# Nanobody design review: an Erythrobacter NlpC/P60 family protein

Target, an NlpC/P60 family protein from unclassified Erythrobacter: MSTRGGEIASAAETLIGTRFRLHGRNPETGLDCIGLVGQALESCGRRVHYPQGYTLRNMDIARWLEFAGANGLRDCAGPAERGHILLTQPGPAQHHLLIALGGGQFVHAHAGLRRVVSQRISLTRPPLAQWRVEPDQEQSWPL

Starting nanobody, numbered sequentially rather than by an antibody scheme: QVQLQESGGGLVQAGGSLRLSCAASGNILSGYWTGWYRQAPGKEREFVAAINSIGLAFYADSVKGRFTISRDNAKNTVYLQMNSLKPEDTAVYYCASFSGRYWGQGTQVTVSS

Backbone model:
Amino acid sequence: MSTRGGEIASAAETLIGTRFRLHGRNPETGLDCIGLVGQALESCGRRVHYPQGYTLRNMDIARWLEFAGANGLRDCAGPAERGHILLTQPGPAQHHLLIALGGGQFVHAHAGLRRVVSQRISLTRPPLAQWRVEPDQEQSWPL
Amino acid sequence: QVQLQESGGGLVQAGGSLRLSCAASGNILSGYWTGWYRQAPGKEREFVAAINSIGLAFYADSVKGRFTISRDNAKNTVYLQMNSLKPEDTAVYYCASFSGRYWGQGTQVTVSS
């Protein structure tokens, strides 16, 4: 069954405290930012399509767009609302995925703290991309 | 069944320009980024450019400043304006929806020196 963005945010909150692990996709051994988003979606009953053939050397914008689209994340704009997923670039070669909790609060996999954390983050620059998860409904968009 | 159709490819001299079009059936572009990939013989497919519904665009470094992606929402069409073409731009260009479900058949672009 499909899940809604609010349910994704709630699932992400349950993952706060999970260990960070680069390429990690299992909360018992660790998650990175892709693993965090994937686990939140899976916790809500969605089948997740993880990047294939992915290497650290090919971490370009197209890979992020492919991941989002393959998992049914719809492009959106405007202030981040609970359940939105944001791609940000805090440094020239750094990309992060954030899951919005509302009120300027976000969940993300923090490499420096080695854990999934919740932080208040001021988005003084627009994200590179922003998505919402479609509401749970019967096959409204063809596959 | 073909739901994205590319057009506008051809043979052009180095320094020249071409404009590629990608016409979509129905509303298949709605809510997703759309863009272009290219593949030269013997090479891996390469991202070129992408655009979203409000006109935000990304470009590969190799084409930045020379290529412009745009969209006409009324015509359900995405364009790639390619200026200052170089022989290394020679490839089959594919239009794609970033939903992962729709690809065009490709249009050949050949840039002679």

All structures here are computed, so every effect on binding is a prediction rather than a measurement.

## Candidate 1

N52V/S99G gives a large predicted loss. In the binder's CDR2, Asn52 rests against target Asp75, whereas valine only grazes it and Leu65. In CDR3, position 99 stays peripheral as glycine. The pose shifts, and binder Trp33 trades its hydrogen bond to Asp75 for one to the Leu65 backbone. A branched, nonpolar side chain may suit the aspartate's surroundings poorly. The starting design stays.

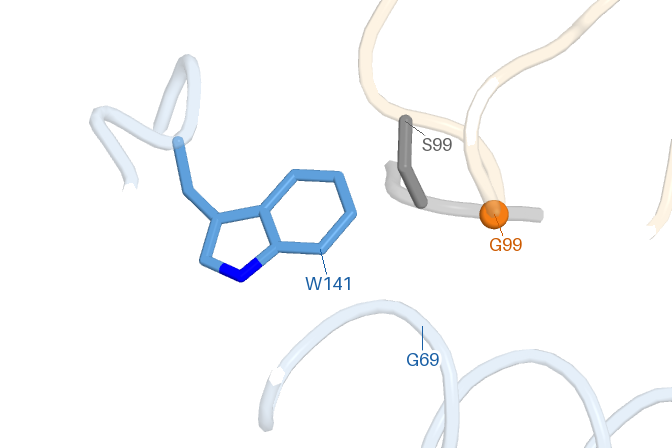
S99G near target Gly69 and Trp141, with the old side chain gray, the new one orange and target residues blue. In every panel, a dashed line is a polar contact in that particular model; the text goes by what most predictions agree on, which may be fewer bonds.

## Candidate 2

With S99G/Y102L, predicted affinity rises sharply. Neither CDR3 position explains this directly: Gly99 only brushes target Gly69 and Ala70, and residue 102 has no lasting contact before or after. The pose shifts, extending binder Tyr32 across target Gly72 and Leu73, while Trp33 again turns to the Leu65 backbone.

The benefit may come from how the binder sits. Since S99G appears in both candidates, the contrast suggests that N52V hurts, Y102L helps, or both. This becomes the best design so far.

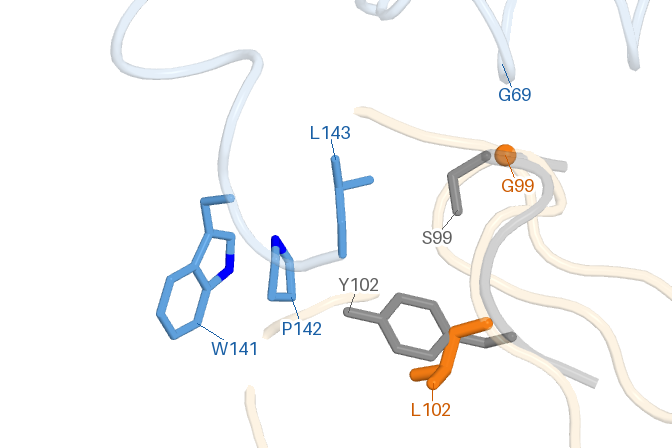
S99G/Y102L with target Gly69, Trp141, Pro142 and Leu143.

## Candidate 3

L56R/G99R makes the modelled interaction much weaker. Binder Arg56, in CDR2, hydrogen-bonds to the backbone of target Pro127 and Leu128, where leucine hardly reached. Arg99 forms a salt bridge with Glu138 and lies against Trp141. However, the pose moves, and binder Ile54 leaves Asp75 and Cys76 while Phe47 leaves Leu65. Accommodating the long side chains may cost more than their new bonds return. Both are dropped.

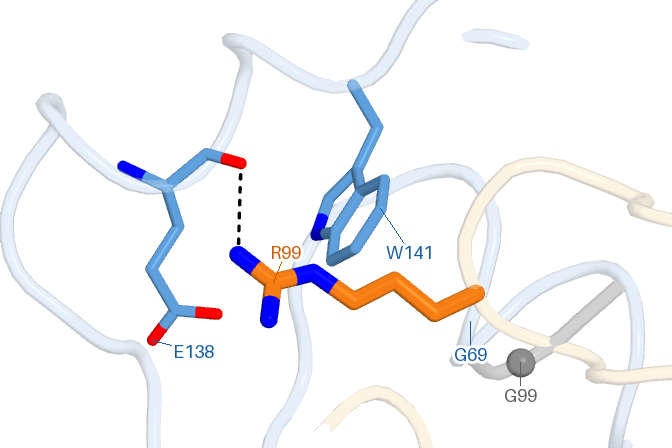
G99R with target Gly69, Glu138 and Trp141.

## Candidate 4

I54V/F58Y, both in CDR2, is expected to enhance affinity. Binder Val54 covers the same target loop residues as isoleucine, Asp75, Cys76 and Ala77, with a smaller side chain. Tyr58 keeps the ring contact with helix residues Ile61 and Leu65 and adds a hydrogen bond to the backbone of Leu128, on a strand. That hydroxyl is a plausible source of the gain, though it is not tested alone. Both substitutions join the best design so far.

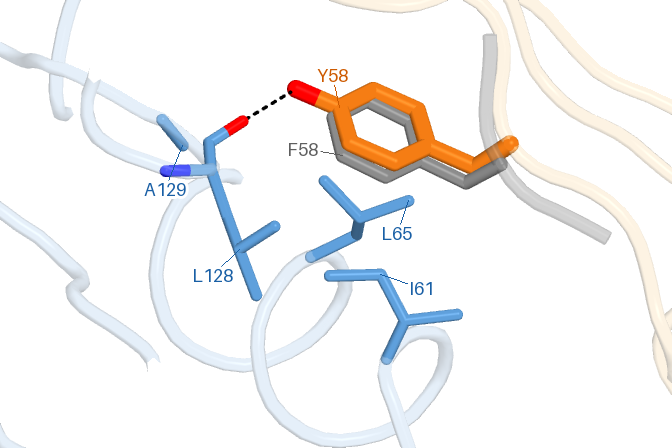
F58Y with target Ile61, Leu65, Leu128 and Ala129.

## Candidate 5

Predicted affinity falls steeply with Y32R/Y58F. In CDR1, binder Tyr32 lies along target Gly72, Leu73 and Arg74. Arginine gives up that contact and forms hydrogen bonds with Gly69 and Asp75 instead. Phe58 cannot hydrogen-bond to the Leu128 backbone, and the shifted pose also breaks the Trp33 bond to Leu65. Either tyrosine could matter, and both stay.

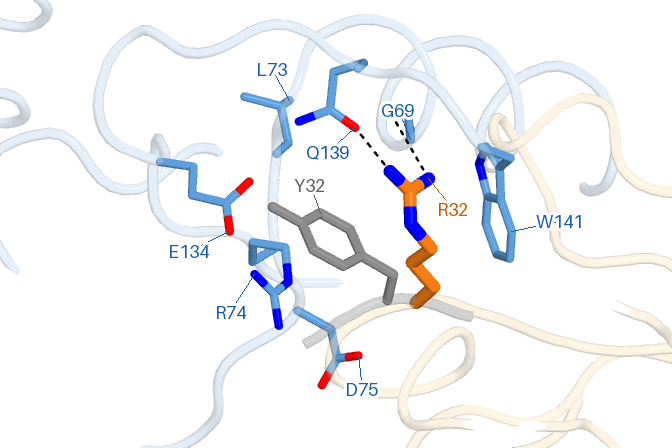
Y32R with target Gly69, Leu73, Arg74 and Asp75.

## Candidate 6

V54Y/R101V is expected to reduce affinity. Binder Tyr54 touches the same target residues as valine, so its bulk reaches no new partner. In CDR3, Val101 still meets target Trp141 but loses arginine's hydrogen bond to the Gly69 backbone. Valine has no side-chain donor, which may account for the decline. Neither is kept.

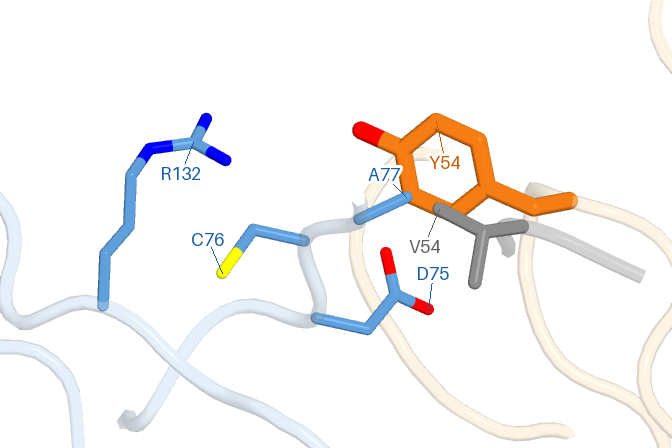
V54Y with target Asp75, Cys76 and Ala77.

## Candidate 7

Y32E/Y58F produces a large predicted loss. Binder Glu32 forms a salt bridge with target Arg74, but the ring contact along that loop disappears, as does the bond from position 58 to Leu128. The pose shifts, and binder Ser30, Trp33 and Ser53 lose hydrogen bonds.

Neither charge at position 32 works alongside Y58F. This suggests that the loop prefers a broad ring, although the shared Y58F could contribute to both losses. Candidate 4 remains the best design so far.

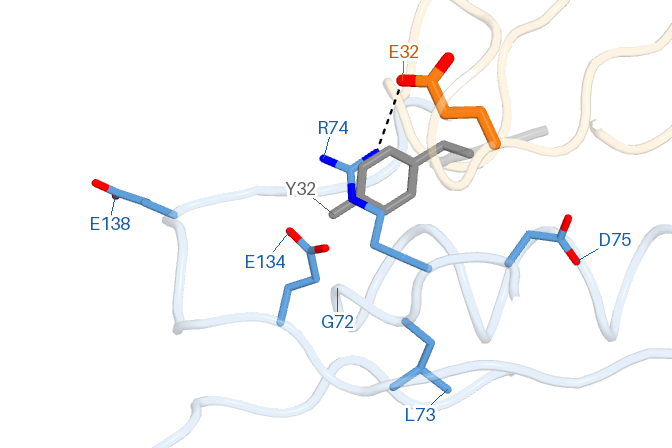
Y32E with target Gly72, Leu73, Arg74 and Asp75.

## Candidate 8

S30G/R101Q leaves predicted affinity essentially unchanged. Glycine removes the hydrogen bond from binder Ser30, in CDR1, to target Arg74. Gln101 loses the bond to Gly69 but still lies against Gly69 and Trp141. Unless the effects offset each other, neither bond is essential. Reach across these target residues may therefore matter more at position 101 than charge or hydrogen bonding. The pair is not adopted.

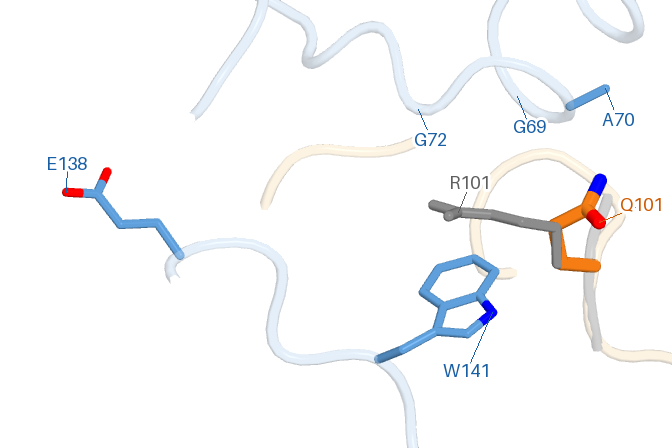
R101Q with target Gly69, Ala70 and Trp141.

## Candidate 9

The modelled interaction gets weaker with S53N/L102M. In CDR2, binder Ser53 hydrogen-bonds to target Asp75 through both backbone and side chain, and asparagine keeps only the backbone bond. Met102 gains contact with Pro142, but binder Val54 leaves Asp75 and Ser30 loses its bond to Arg74. Serine's short hydroxyl probably fits the aspartate better than a longer amide. Ser53 and Leu102 stay.

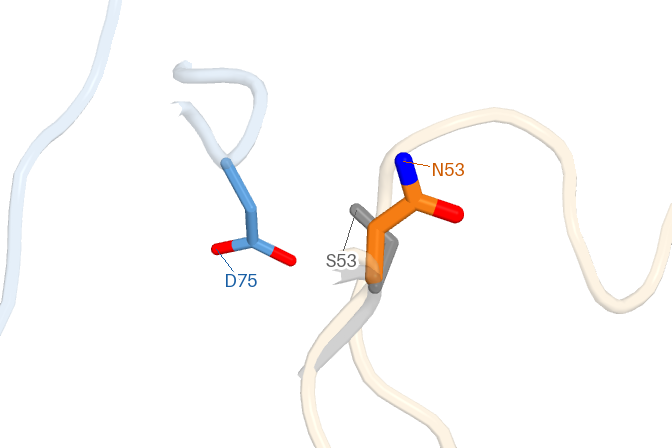
S53N with target Asp75.

## Candidate 10

L56D/R101I is expected to reduce affinity greatly. Binder Asp56 loses leucine's light touch on target Leu128 and finds no partner for its charge. Ile101 only skims Gly69 and Ala70, giving up both the hydrogen bond and the Trp141 contact. Like valine, isoleucine branches near the backbone and may lack the reach of arginine or glutamine. Both are set aside.

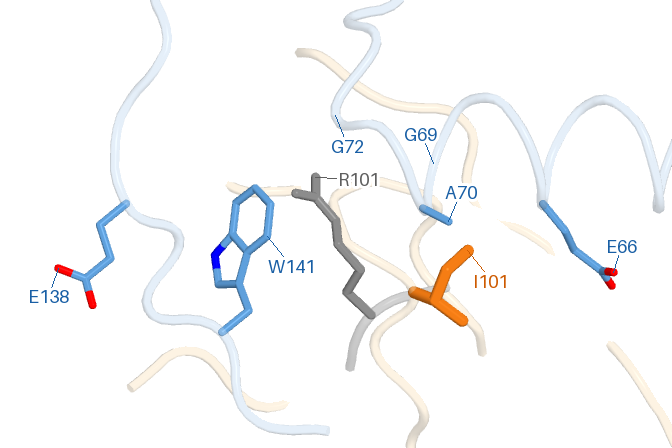
R101I with target Gly69, Ala70 and Trp141.

## Candidate 11

G31I/Y58L brings a large predicted loss. The complex cannot be modelled reliably, so the new contacts are unknown. Beforehand, binder Gly31, in CDR1, makes a backbone-to-backbone hydrogen bond with target Asp75, a close approach that isoleucine could obstruct. Leucine at 58 lacks both the ring that covers Ile61 and Leu65 and the hydroxyl that reaches Leu128. Neither carries forward.

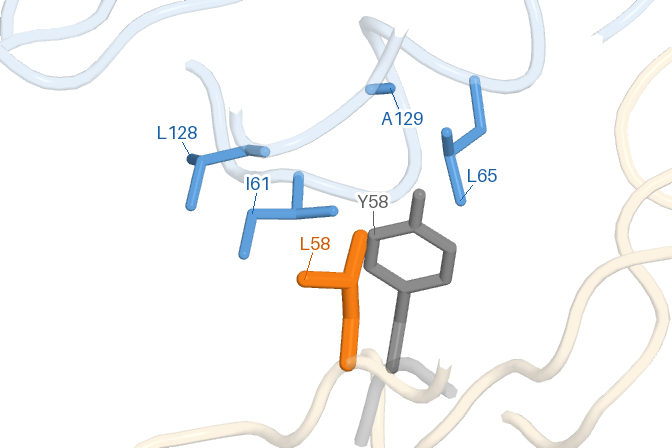
Y58L with target Ile61, Leu65, Leu128 and Ala129.

## Candidate 12

With S30G/L56E, the modelled interaction gets far weaker. Binder Gly30 again loses the bond to target Arg74, and Glu56 makes no stable contact. The pose shifts, costing the contacts of Tyr32 with Leu73 and Ser53 with Asp75, plus the Trp33 bond to Leu65. Because S30G is tolerated in candidate 8, suspicion falls on an unpaired negative charge near nonpolar Leu128, echoing L56D. The best design so far stands.

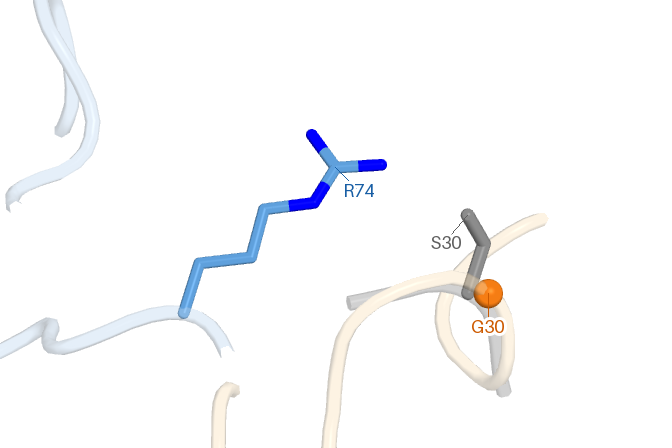
S30G with target Arg74.

## Candidate 13

Predicted affinity falls with V54N/L102Y. Binder Asn54 retains only a glancing contact with target Ala77, suggesting that a polar amide covers this stretch less well than valine. Tyr102 still has no steady partner, yet Tyr32 withdraws from Gly72 and Leu73, the contacts it gained in candidate 2. That fits an indirect role for position 102 without proving one. Both are discarded.

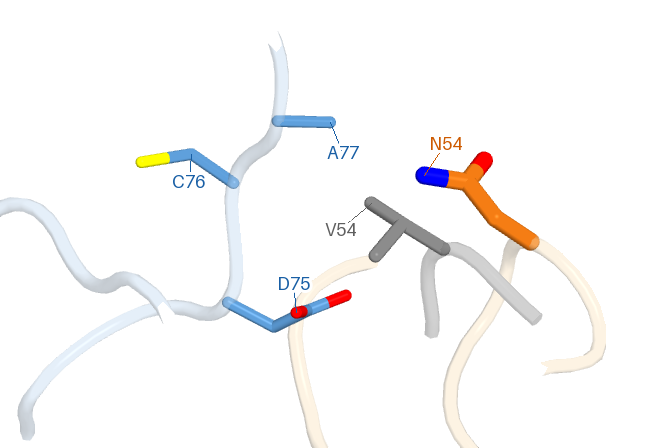
V54N with target Asp75, Cys76 and Ala77.

## Candidate 14

S30D/L102R results in a predicted loss. Despite its complementary charge, binder Asp30 forms no salt bridge with target Arg74 and loses serine's hydrogen bond. Arg102 makes no lasting contact. In the shifted pose, Tyr32 again leaves Gly72 and Leu73, and Trp33 returns from the Leu65 backbone to Asp75. This partial return to the starting arrangement may explain the decline. Neither is retained.

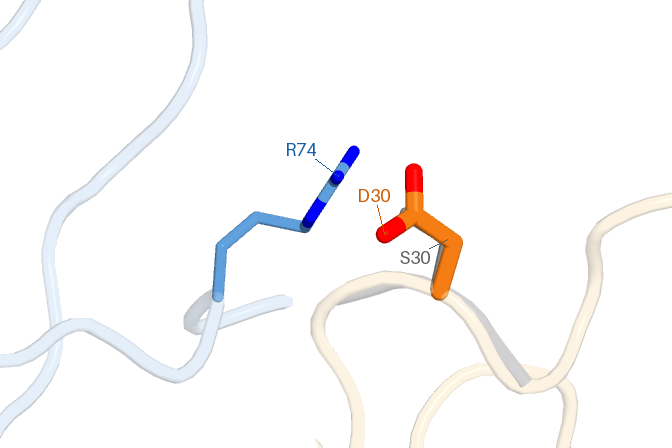
S30D with target Arg74.

## Candidate 15

Y58E/R101G is expected to reduce affinity severely. The binder adopts a different pose, with Glu58 forming a salt bridge to target Arg132 and the Gly101 backbone bonding to Arg125. These replace the tyrosine's contacts with Ile61, Leu65 and Leu128 and the arginine's with Gly69 and Trp141. Removing both side chains probably leaves too little to hold the earlier orientation. The pair is dropped.

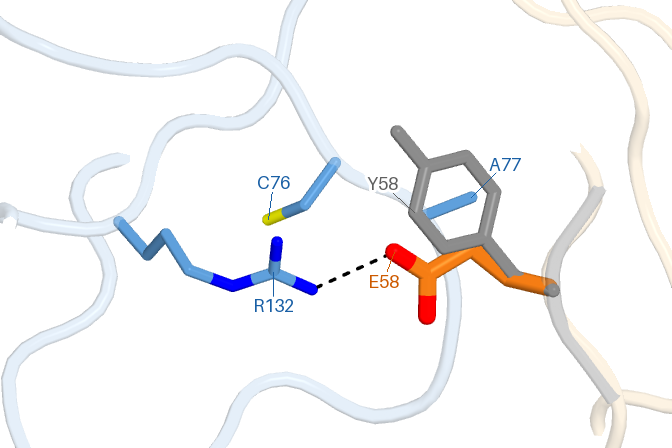
Y58E with target Cys76, Ala77 and Arg132, with the old binder laid onto the new pose.

## The overall best design

Candidate 4 is the overall best, carrying I54V/F58Y/S99G/Y102L. Its interface is modelled with confidence, and its predicted gain over the start is large.

Final sequence: QVQLQESGGGLVQAGGSLRLSCAASGNILSGYWTGWYRQAPGKEREFVAAINSVGLAYYADSVKGRFTISRDNAKNTVYLQMNSLKPEDTAVYYCASFGGRLWGQGTQVTVSS

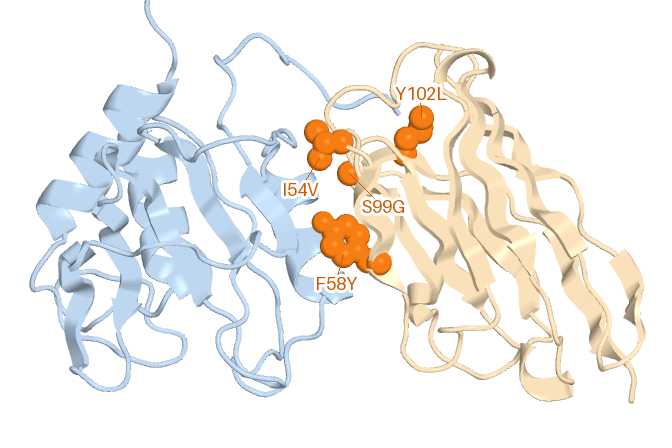
The final complex, with the target pale blue, the binder pale orange and side chains that differ from the start as orange spheres.

## What this target wants

Every substitution comes paired with another, so single-position preferences are inferences.

Along the target loop from Gly72 to Ala77, the predictions favor a close fit: binder Gly31 for the backbone approach, an aromatic ring at 32, small polar Asn52 and Ser53 at Asp75, and a compact hydrophobic residue at 54.

On the helix from Ile61 to Glu66, they favor aromatic cover, with Tyr58 also bonding to the Leu128 backbone. Binder Trp33, Tyr37 and Phe47 contribute here but are never varied, nor is Phe98, which lies against target Trp141 and Pro142.

In CDR3, they favor a long polar side chain at 101 spanning target Gly69 and Trp141. They also favor Gly99 with Leu102, which seem to act indirectly.

The predictions argue against charge at 56, short or branched residues at 101, and trading the tyrosines at 32 and 58 for charged groups. Every candidate that gains a salt bridge also moves the pose and suffers a large predicted loss, so preserving the existing fit is favored over reaching for nearby charges.